# Shaping a minibinder for a putative ABC transporter protein

The target is a putative ABC transport system ATP-binding protein from Saccharopolyspora, possibly one domain of it. Its binding site combines helices, strands and loops, mixing hydrophobic patches with charged side chains.

Target sequence: MPTASTAPLLEARNLTALPQLFGVDFTVEPGAVAALDGPSPQARTALLQALAGLRRPDEGAVLLDGVRLDRLTDHELSEVRRRDFGFVFGDGMLVPELNAQENCALPQMLAGTDRAAAMALALSVLRDFGLDGMRERFPGQLSTAQVQRLTVARAMAHRPKVIFADDPALTESTVGELVDTARAAGIAVVLAMAEPSLTVQAQRPTWSTVRAQRPRTARGPRAGRAVRLSEGVLDLPVAA

Starting binder, 71 residues: MKDIVVDEKYKEEVKEKAKDPFNAVQYAYLFQLYLDALRNWLKNVKDEEERKRVERLIEVLEKIYNEFFHQ

Predicted starting complex, target first:
């Protein structure tokens, strides 16, 4: 058993969420970077979503600071996500009708910070990213690089423990800025992107060779199913 | 502050992204976060113009959310 000097911040133990995840082990330490390098983009995104509590696992465990997230109620899990997690997802995730400062203030307002304080904190965060001069601009008035930087700034605004990034359009420069800034702030980063930056030191998850070990499961179902819906906060209504 | 107008380009982008089940989870989650943050914002608004702006934005985002992510 490893007796490393640092206990893991975020951990998956024998995590199963079929069909993408079977027996996955994962850890990331506080302030560390983990790049998910699973067998497919879908597997990497599925693992990120399970770690972030956006999908409940079929089997296994997800732990944050030793607390089983998979055993929390939907409400409790939602509180963890809002307080402890930041998200860098797709370029459509900024609110186009809010200016840069307002977008960056959303995480603080979600945490219950009053608006004046949240806006002041947002401006401080924008300054850290060189965006304070654009605080009144809307996303449509920003360059692609500025939009990406703003998305990163917003993800960090409430000082989460972990930032989850799943945006293949992020440039290497923006990924580097995310990683460097998060590391300086003691924030862990989990990247579910197809090609992590070569300049990023990252931990790899352990992928089970379950497909080689498993009997044909379609004929005899096992305990639990990987395709459980992420209930509570998120339903998966996909247009047919 | 004038009316908030739904950007049809934005709405179409959300629609396209929502077709992928993995994107749909992430979009739905962040939309829900945005709505909850705006509702918290609304609780403390003093200025009437700002209140109307935030109320309209909530209405717009709720409409998009219900159309693509909630039955």
């Amino acid at each position: 058993m490893p007796t490393a000097s640092t206990a893991p911040l975020l951990e998956a133990r024998n995590l199963t969420a079929l069909p993408q995840l079977f027996g996955v082990d994962f850890t990331v330490e506080p302030g560390a970077v983990a790049a998910l390098d699973g067998p497919s983009p879908q597997a990497r995104t599925a693992l990120l979503q399970a770690l972030a509590g956006l999908r409940r696992p079929d089997e296994g465990a997800v732990l944050l600071d030793g607390v089983r997230l998979d055993r929390l109620t939907d409400h409790e899990l939602s509180e963890v996500r809002r307080r402890d997690f930041g998200f860098v997802f797709g370029d459509g995730m900024l609110v186009p009708e809010l200016n840069a400062q307002e977008n960056c203030a959303l995480p603080q307002m979600l945490a219950g910070t009053d608006r004046a304080a949240a806006m002041a904190l947002a401006l401080s965060v924008l300054r850290d990213f060189g965006l304070d001069g654009m605080r009144e601009r809307f996303p449509g008035q920003l360059s692609t690089a500025q939009v990406q930087r703003l998305t990163v700034a917003r993800a960090m605004a409430h000082r989460p423990k972990v930032i989850f990034a799943d945006d293949p359009a992020l440039t290497e420069s923006t990924v580097g800025e995310l990683v460097d800034t998060a590391r300086a702030a003691g924030i862990a980063v989990v990247l579910a992107m197809a090609e992590p930056s070569l300049t990023v030191q990252a931990q790899r998850p352990t992928w089970s060779t379950v497909r080689a070990q498993r009997p044909r499961t379609a004929r005899g179902p096992r305990a639990g199913r990987a395709v459980r819906l992420s209930e509570g906060v998120l339903d998966l209504p996909v247009a047919a | 502050m004038k009316d908030i107008v739904v950007d049809e380009k934005y709405k179409e982008e959300v629609k396209e992204k929502a077709k992928d089940p993995f994107n749909a989870v992430q979009y739905a989650y962040l939309f829900q976060l945005y709505l909850d943050a705006l509702r918290n914002w609304l609780k403390n608004v003093k200025d009437e113009e700002e209140r109307k702006r935030v109320e309209r934005l909530i209405e717009v985002l709720e409409k998009i959310y219900n159309e693509f992510f909630h039955q």

All structures and binding changes here are computed, not observed in an experiment. Each design makes replacements in the current lead, initially the starting binder, and is compared with it.

## 1. Binder positions 36 and 53

Q: What happens with aspartate 36 to serine and arginine 53 to tyrosine?

A: The pair is predicted to weaken binding greatly. Ser36 trades a salt bridge to target Arg82 for a hydrogen bond to target Glu231. Tyr53 loses arginine's bonds to target Glu102 and the Glu97 backbone, plausibly a costly loss.

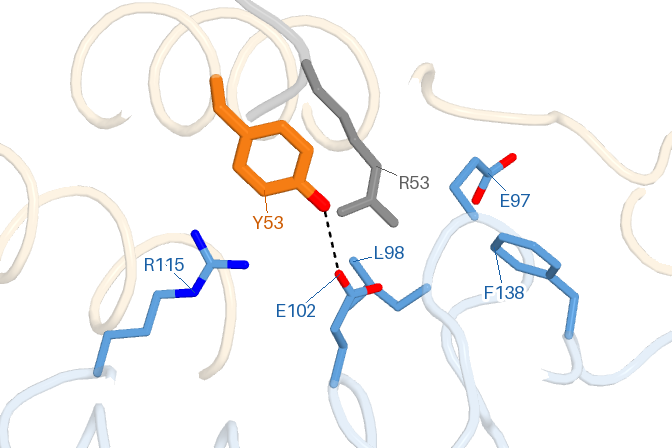
Arginine 53 to tyrosine near target Glu97 and Glu102, with the old side chain gray, the new orange and target residues blue. Here and below, any dashes link polar atoms that lie close in one sampled model; the text goes by what most predictions agree on, which may be fewer bonds.

## 2. Binder positions 41 and 53

Q: How about tryptophan 41 to arginine with arginine 53 to histidine?

A: Predicted binding weakens sharply, and no reliable complex emerges. In the lead, Trp41 lies against target Leu98, Met109 and Arg115, so arginine might bring like charges together. Histidine may also fall short of target Glu102.

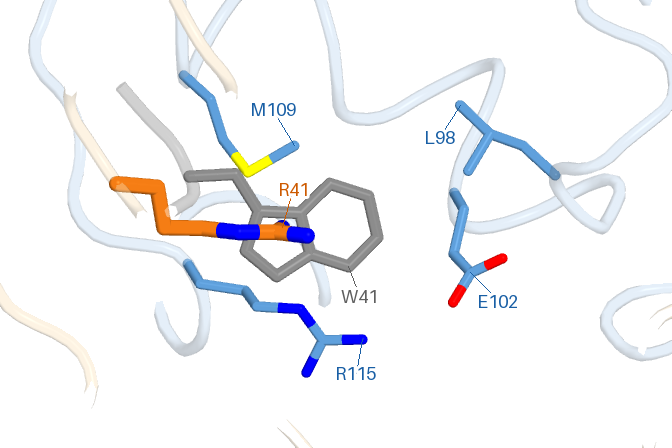
Tryptophan 41 to arginine near target Leu98, Met109 and Arg115.

## 3. Binder positions 26 and 34

Q: What do glutamine 26 to tyrosine and tyrosine 34 to tryptophan do?

A: Predicted binding hardly changes, so the lead stays. Tyr26 packs more widely and hydrogen-bonds to target Asp166 instead of Gln49. Trp34 loses hydrogen bonds to target Arg154 and the Met93 backbone. Gains and losses may cancel.

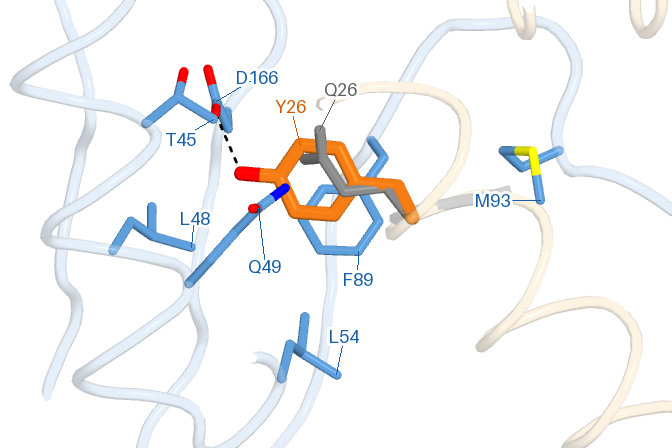
Glutamine 26 to tyrosine near target Gln49, Phe89 and Asp166.

## 4. Binder positions 5 and 34

Q: What follows from valine 5 to lysine and tyrosine 34 to glutamine?

A: This design is predicted to strengthen binding and becomes the current lead. Gln34 gives up target Arg154 but still bonds to the target's Met93 backbone and packs against its Val95 and Leu106. Position 5 only grazes target Glu97 either way. These contacts don't explain the gain.

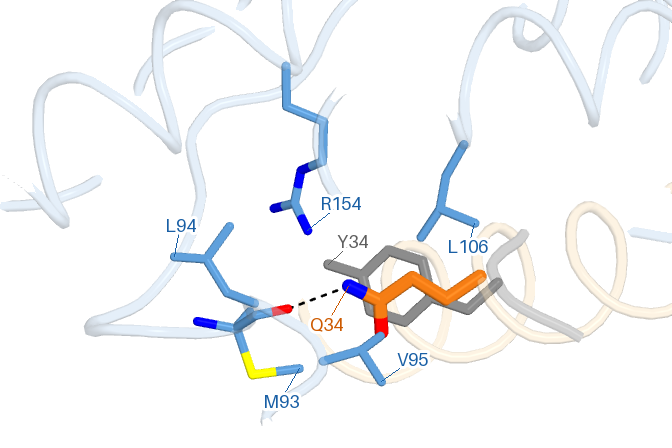
Tyrosine 34 to glutamine near target Met93, Val95 and Arg154.

## 5. Binder positions 5, 34, 61 and 69

Q: What about lysine 5 to arginine, glutamine 34 to arginine, leucine 61 to histidine and phenylalanine 69 to tyrosine?

A: Together they are predicted to weaken binding markedly. Arg34 moves its hydrogen bond from the target's Met93 backbone to Leu94 and leaves target Leu106. A positive charge near target Arg154 may be unwelcome. The other three positions have little contact before or after.

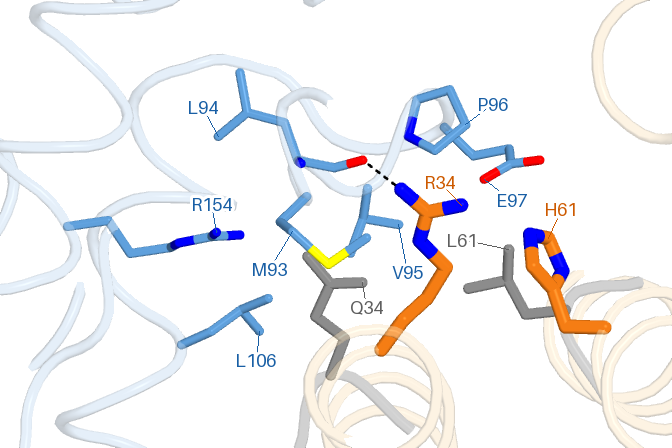
Glutamine 34 to arginine and leucine 61 to histidine near target Met93, Leu94 and Glu97.

## 6. Binder positions 13, 22, 36 and 50

Q: How do glutamate 13 to asparagine, phenylalanine 22 to tyrosine, aspartate 36 to asparagine and glutamate 50 to proline fare?

A: They are predicted to weaken binding substantially. Asn13 gains a hydrogen bond to target Asp91, but Tyr22 packs less and salt bridges to target Arg82 and Arg115 disappear. Proline could also disturb the third helix.

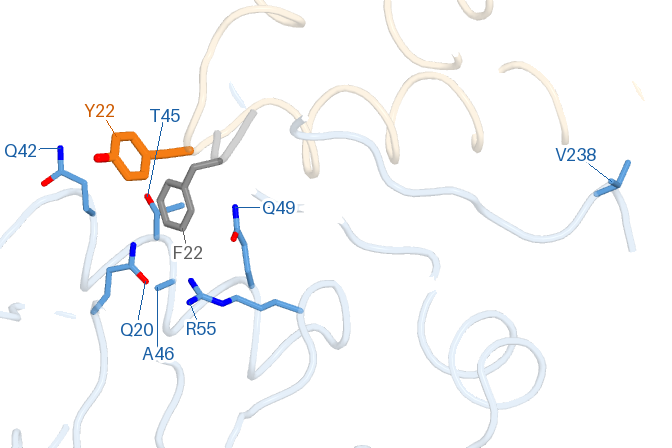
Phenylalanine 22 to tyrosine near target Gln42, Thr45 and Gln49.

## 7. Binder positions 10, 22, 37 and 53

Q: What comes of tyrosine 10 to tryptophan, phenylalanine 22 to valine, alanine 37 to arginine and arginine 53 to proline?

A: Predicted binding is far weaker, and the binder's placement is uncertain. Arginine may not fit where Ala37 meets target Leu106 and Leu110, while proline cannot reproduce Arg53's salt bridge.

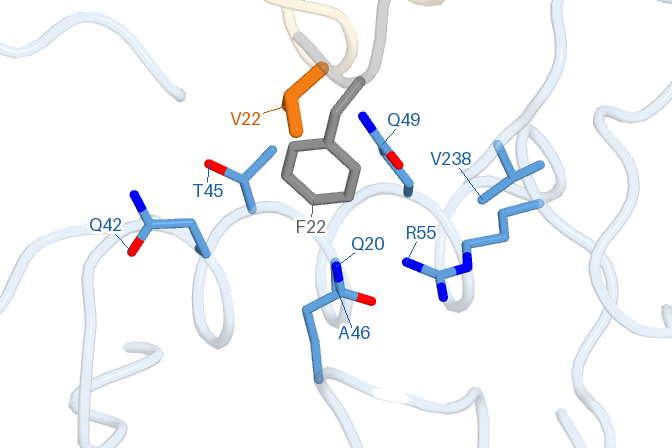
Phenylalanine 22 to valine, overlaid on the earlier pose near target Gln42, Thr45 and Ala46.

## 8. Binder positions 25, 28, 36 and 37

Q: What about valine 25 to alanine, alanine 28 to threonine, aspartate 36 to glutamate and alanine 37 to threonine?

A: These are predicted to weaken binding heavily. Glu36 keeps the bridge to target Arg82, but Thr28 loses target Leu234 and Thr37 loses target Leu110. Branched, polar threonine may suit these leucine surfaces poorly.

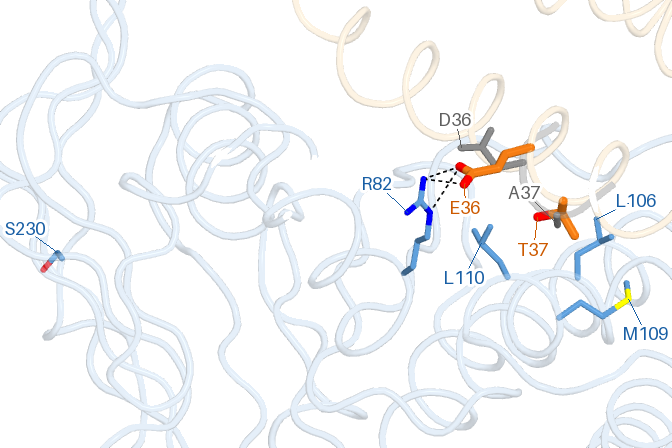
Alanine 37 to threonine and aspartate 36 to glutamate near target Arg82, Leu106 and Leu110.

## 9. Binder positions 11, 26, 30 and 40

Q: What happens with lysine 11 to tyrosine, glutamine 26 to asparagine, leucine 30 to methionine and asparagine 40 to glutamine?

A: The set is predicted to strengthen binding, and all four carry forward into the new lead. Where lysine made no lasting contact, Tyr11 rests on target Pro96 and hydrogen-bonds to target Glu97. Flexible Met30 reaches target Phe89 as well as Met93. Asn26 preserves bonds to target Gln49 and Asp166, and Gln40 swaps backbone bonds for packing on target Met109 and Leu110. Broader packing may help, though no single replacement can take the credit.

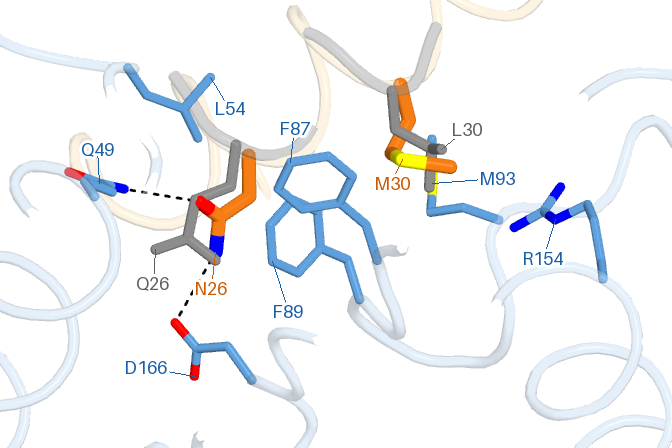
Glutamine 26 to asparagine and leucine 30 to methionine near target Gln49, Phe89 and Asp166.

## 10. Binder positions 29, 31, 36 and 57

Q: How about tyrosine 29 to phenylalanine, phenylalanine 31 to tyrosine, aspartate 36 to glycine and leucine 57 to isoleucine?

A: Predicted binding holds level, and the lead is unchanged. Bonds to target Arg81 and Arg82 vanish, and Tyr31 leaves target Met93. The binder shifts, however, and new contacts with target Glu97 and Phe87 may compensate.

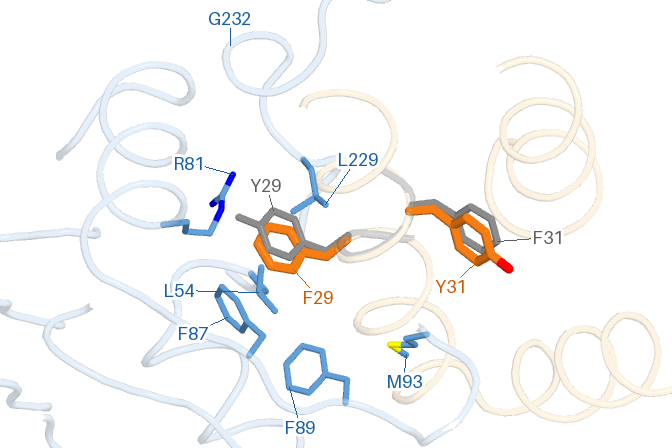
Tyrosine 29 to phenylalanine and phenylalanine 31 to tyrosine near target Arg81, Phe87 and Met93.

## 11. Binder positions 17, 22, 30 and 37

Q: What do lysine 17 to tyrosine, phenylalanine 22 to tyrosine, methionine 30 to arginine and alanine 37 to aspartate do?

A: They are predicted to weaken binding severely, leaving no trustworthy arrangement. Positions 30 and 37 face hydrophobic surfaces in the lead, where burying charges is probably costly. Tyrosine also cannot replace Lys17's salt bridge to target Asp91.

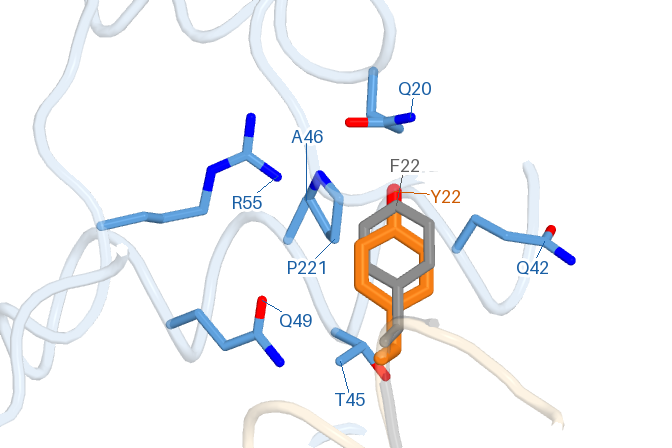
Phenylalanine 22 to tyrosine, overlaid on the earlier pose near target Gln42, Gln49 and Pro221.

## 12. Binder positions 10, 28, 30 and 69

Q: What follows from tyrosine 10 to tryptophan, alanine 28 to valine, methionine 30 to lysine and phenylalanine 69 to tryptophan?

A: Predicted binding drops steeply, with no dependable structure for the complex. Lysine may clash chemically with greasy target Phe89 and Met93, and tryptophan may lose Tyr10's bond to the target's Leu94 backbone.

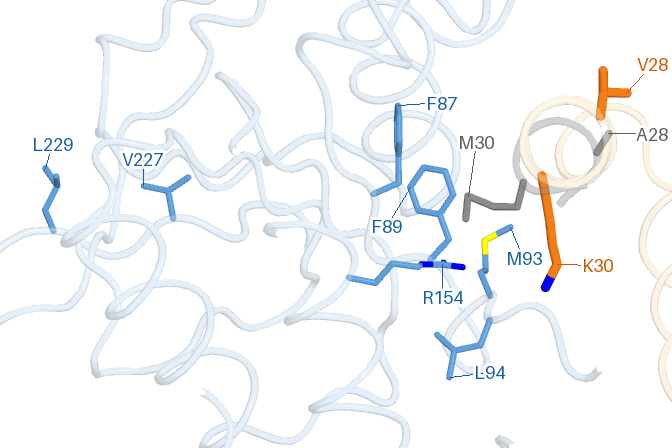
Methionine 30 to lysine and alanine 28 to valine near target Phe89, Met93 and Leu229.

## 13. Binder positions 26, 27, 34 and 41

Q: How do asparagine 26 to aspartate, tyrosine 27 to isoleucine, glutamine 34 to tryptophan and tryptophan 41 to glutamate fare?

A: The combination is predicted to weaken binding greatly. Asp26 puts a negative charge beside target Asp166, likely turning a hydrogen bond into repulsion. Glu41 bridges to target Arg115 but loses packing on target Leu98 and Glu102. Trp34 drops the bond to the target's Met93 backbone.

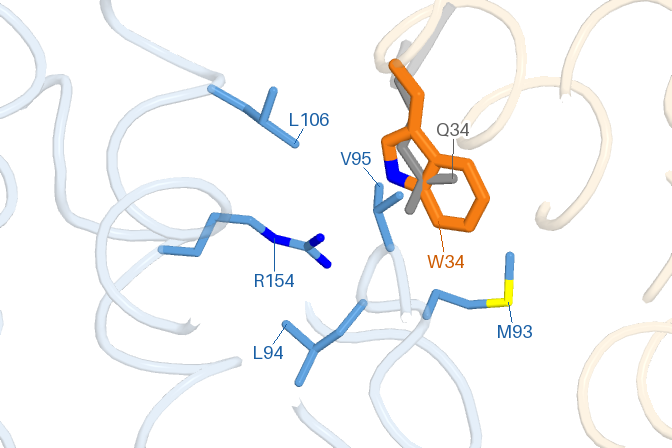
Glutamine 34 to tryptophan near target Met93, Leu94 and Val95.

## 14. Binder positions 22 and 29

Q: What about phenylalanine 22 to glutamate with tyrosine 29 to histidine?

A: Predicted binding is essentially unchanged, so the lead remains. Glu22 sheds most of the ring's packing but keeps its backbone bond to target Gln49. His29 still sits against target Leu54, Arg81 and Phe87. Neither original ring appears indispensable.

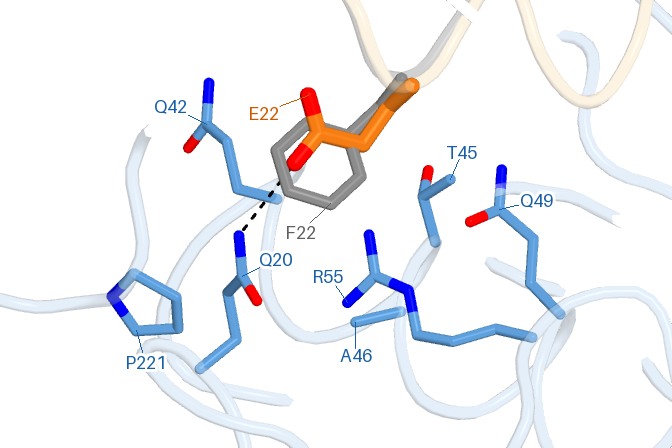
Phenylalanine 22 to glutamate near target Thr45 and Gln49.

## 15. Binder positions 4 and 29

Q: What happens with isoleucine 4 to valine and tyrosine 29 to histidine?

A: No real change in binding is predicted, and neither replacement is kept. Val4 touches target Glu97 as isoleucine does. His29 loses the hydrogen bond to target Arg81, perhaps offset by binder Met30 and Leu33 meeting target Phe87.

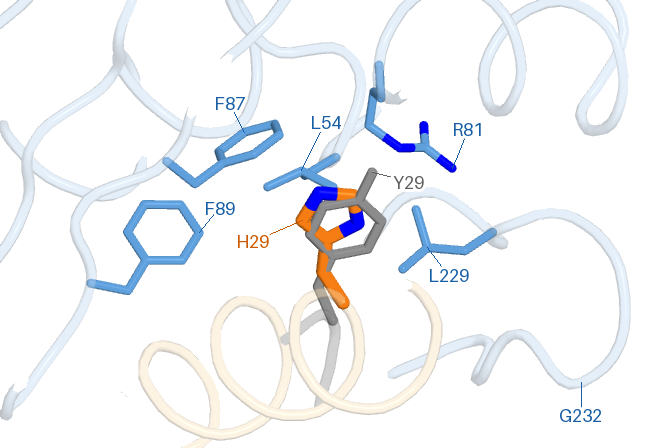
Tyrosine 29 to histidine near target Leu54, Arg81 and Phe87.

## What this target wants

Design 9 is the best overall, with much stronger predicted binding than the start. It carries Lys5, Tyr11, Asn26, Met30, Gln34 and Gln40.

Final sequence: MKDIKVDEKYYEEVKEKAKDPFNAVNYAYMFQLQLDALRQWLKNVKDEEERKRVERLIEVLEKIYNEFFHQ

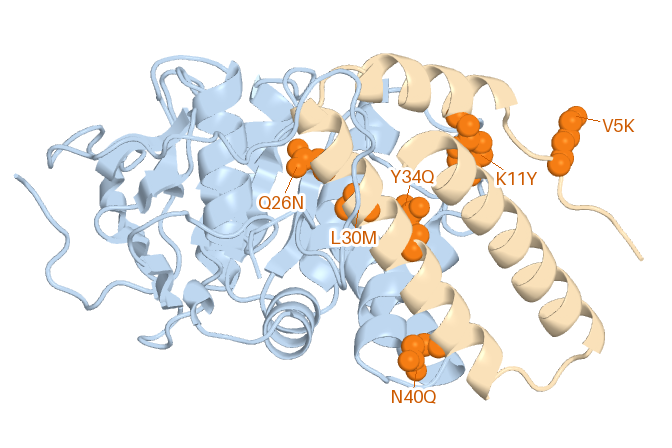
The final complex, with the target pale blue, the binder pale orange and side chains differing from the start as orange spheres.

The binder's second helix carries most of the interface. There the predictions favor hydrophobic Met30 against target Phe89 and Met93, small Ala37 against target Leu106 and Leu110, and bulky Trp41 against target Leu98 and Met109. They also favor neutral amides at 26 and 34, bonding to target Gln49, Asp166 and the Met93 backbone.

On the flanking helices, the favored design has Tyr10 and Tyr11 on target Pro96, and Arg53 paired with target Glu102. Position 29 accepts several rings, and Asp36's salt bridge seems dispensable.

Because replacements come in groups, each preference is an inference. Still, the predictions favor avoiding charges at 30, 37 and 41, an acid at 26, prolines in the third helix and the loss of Arg53.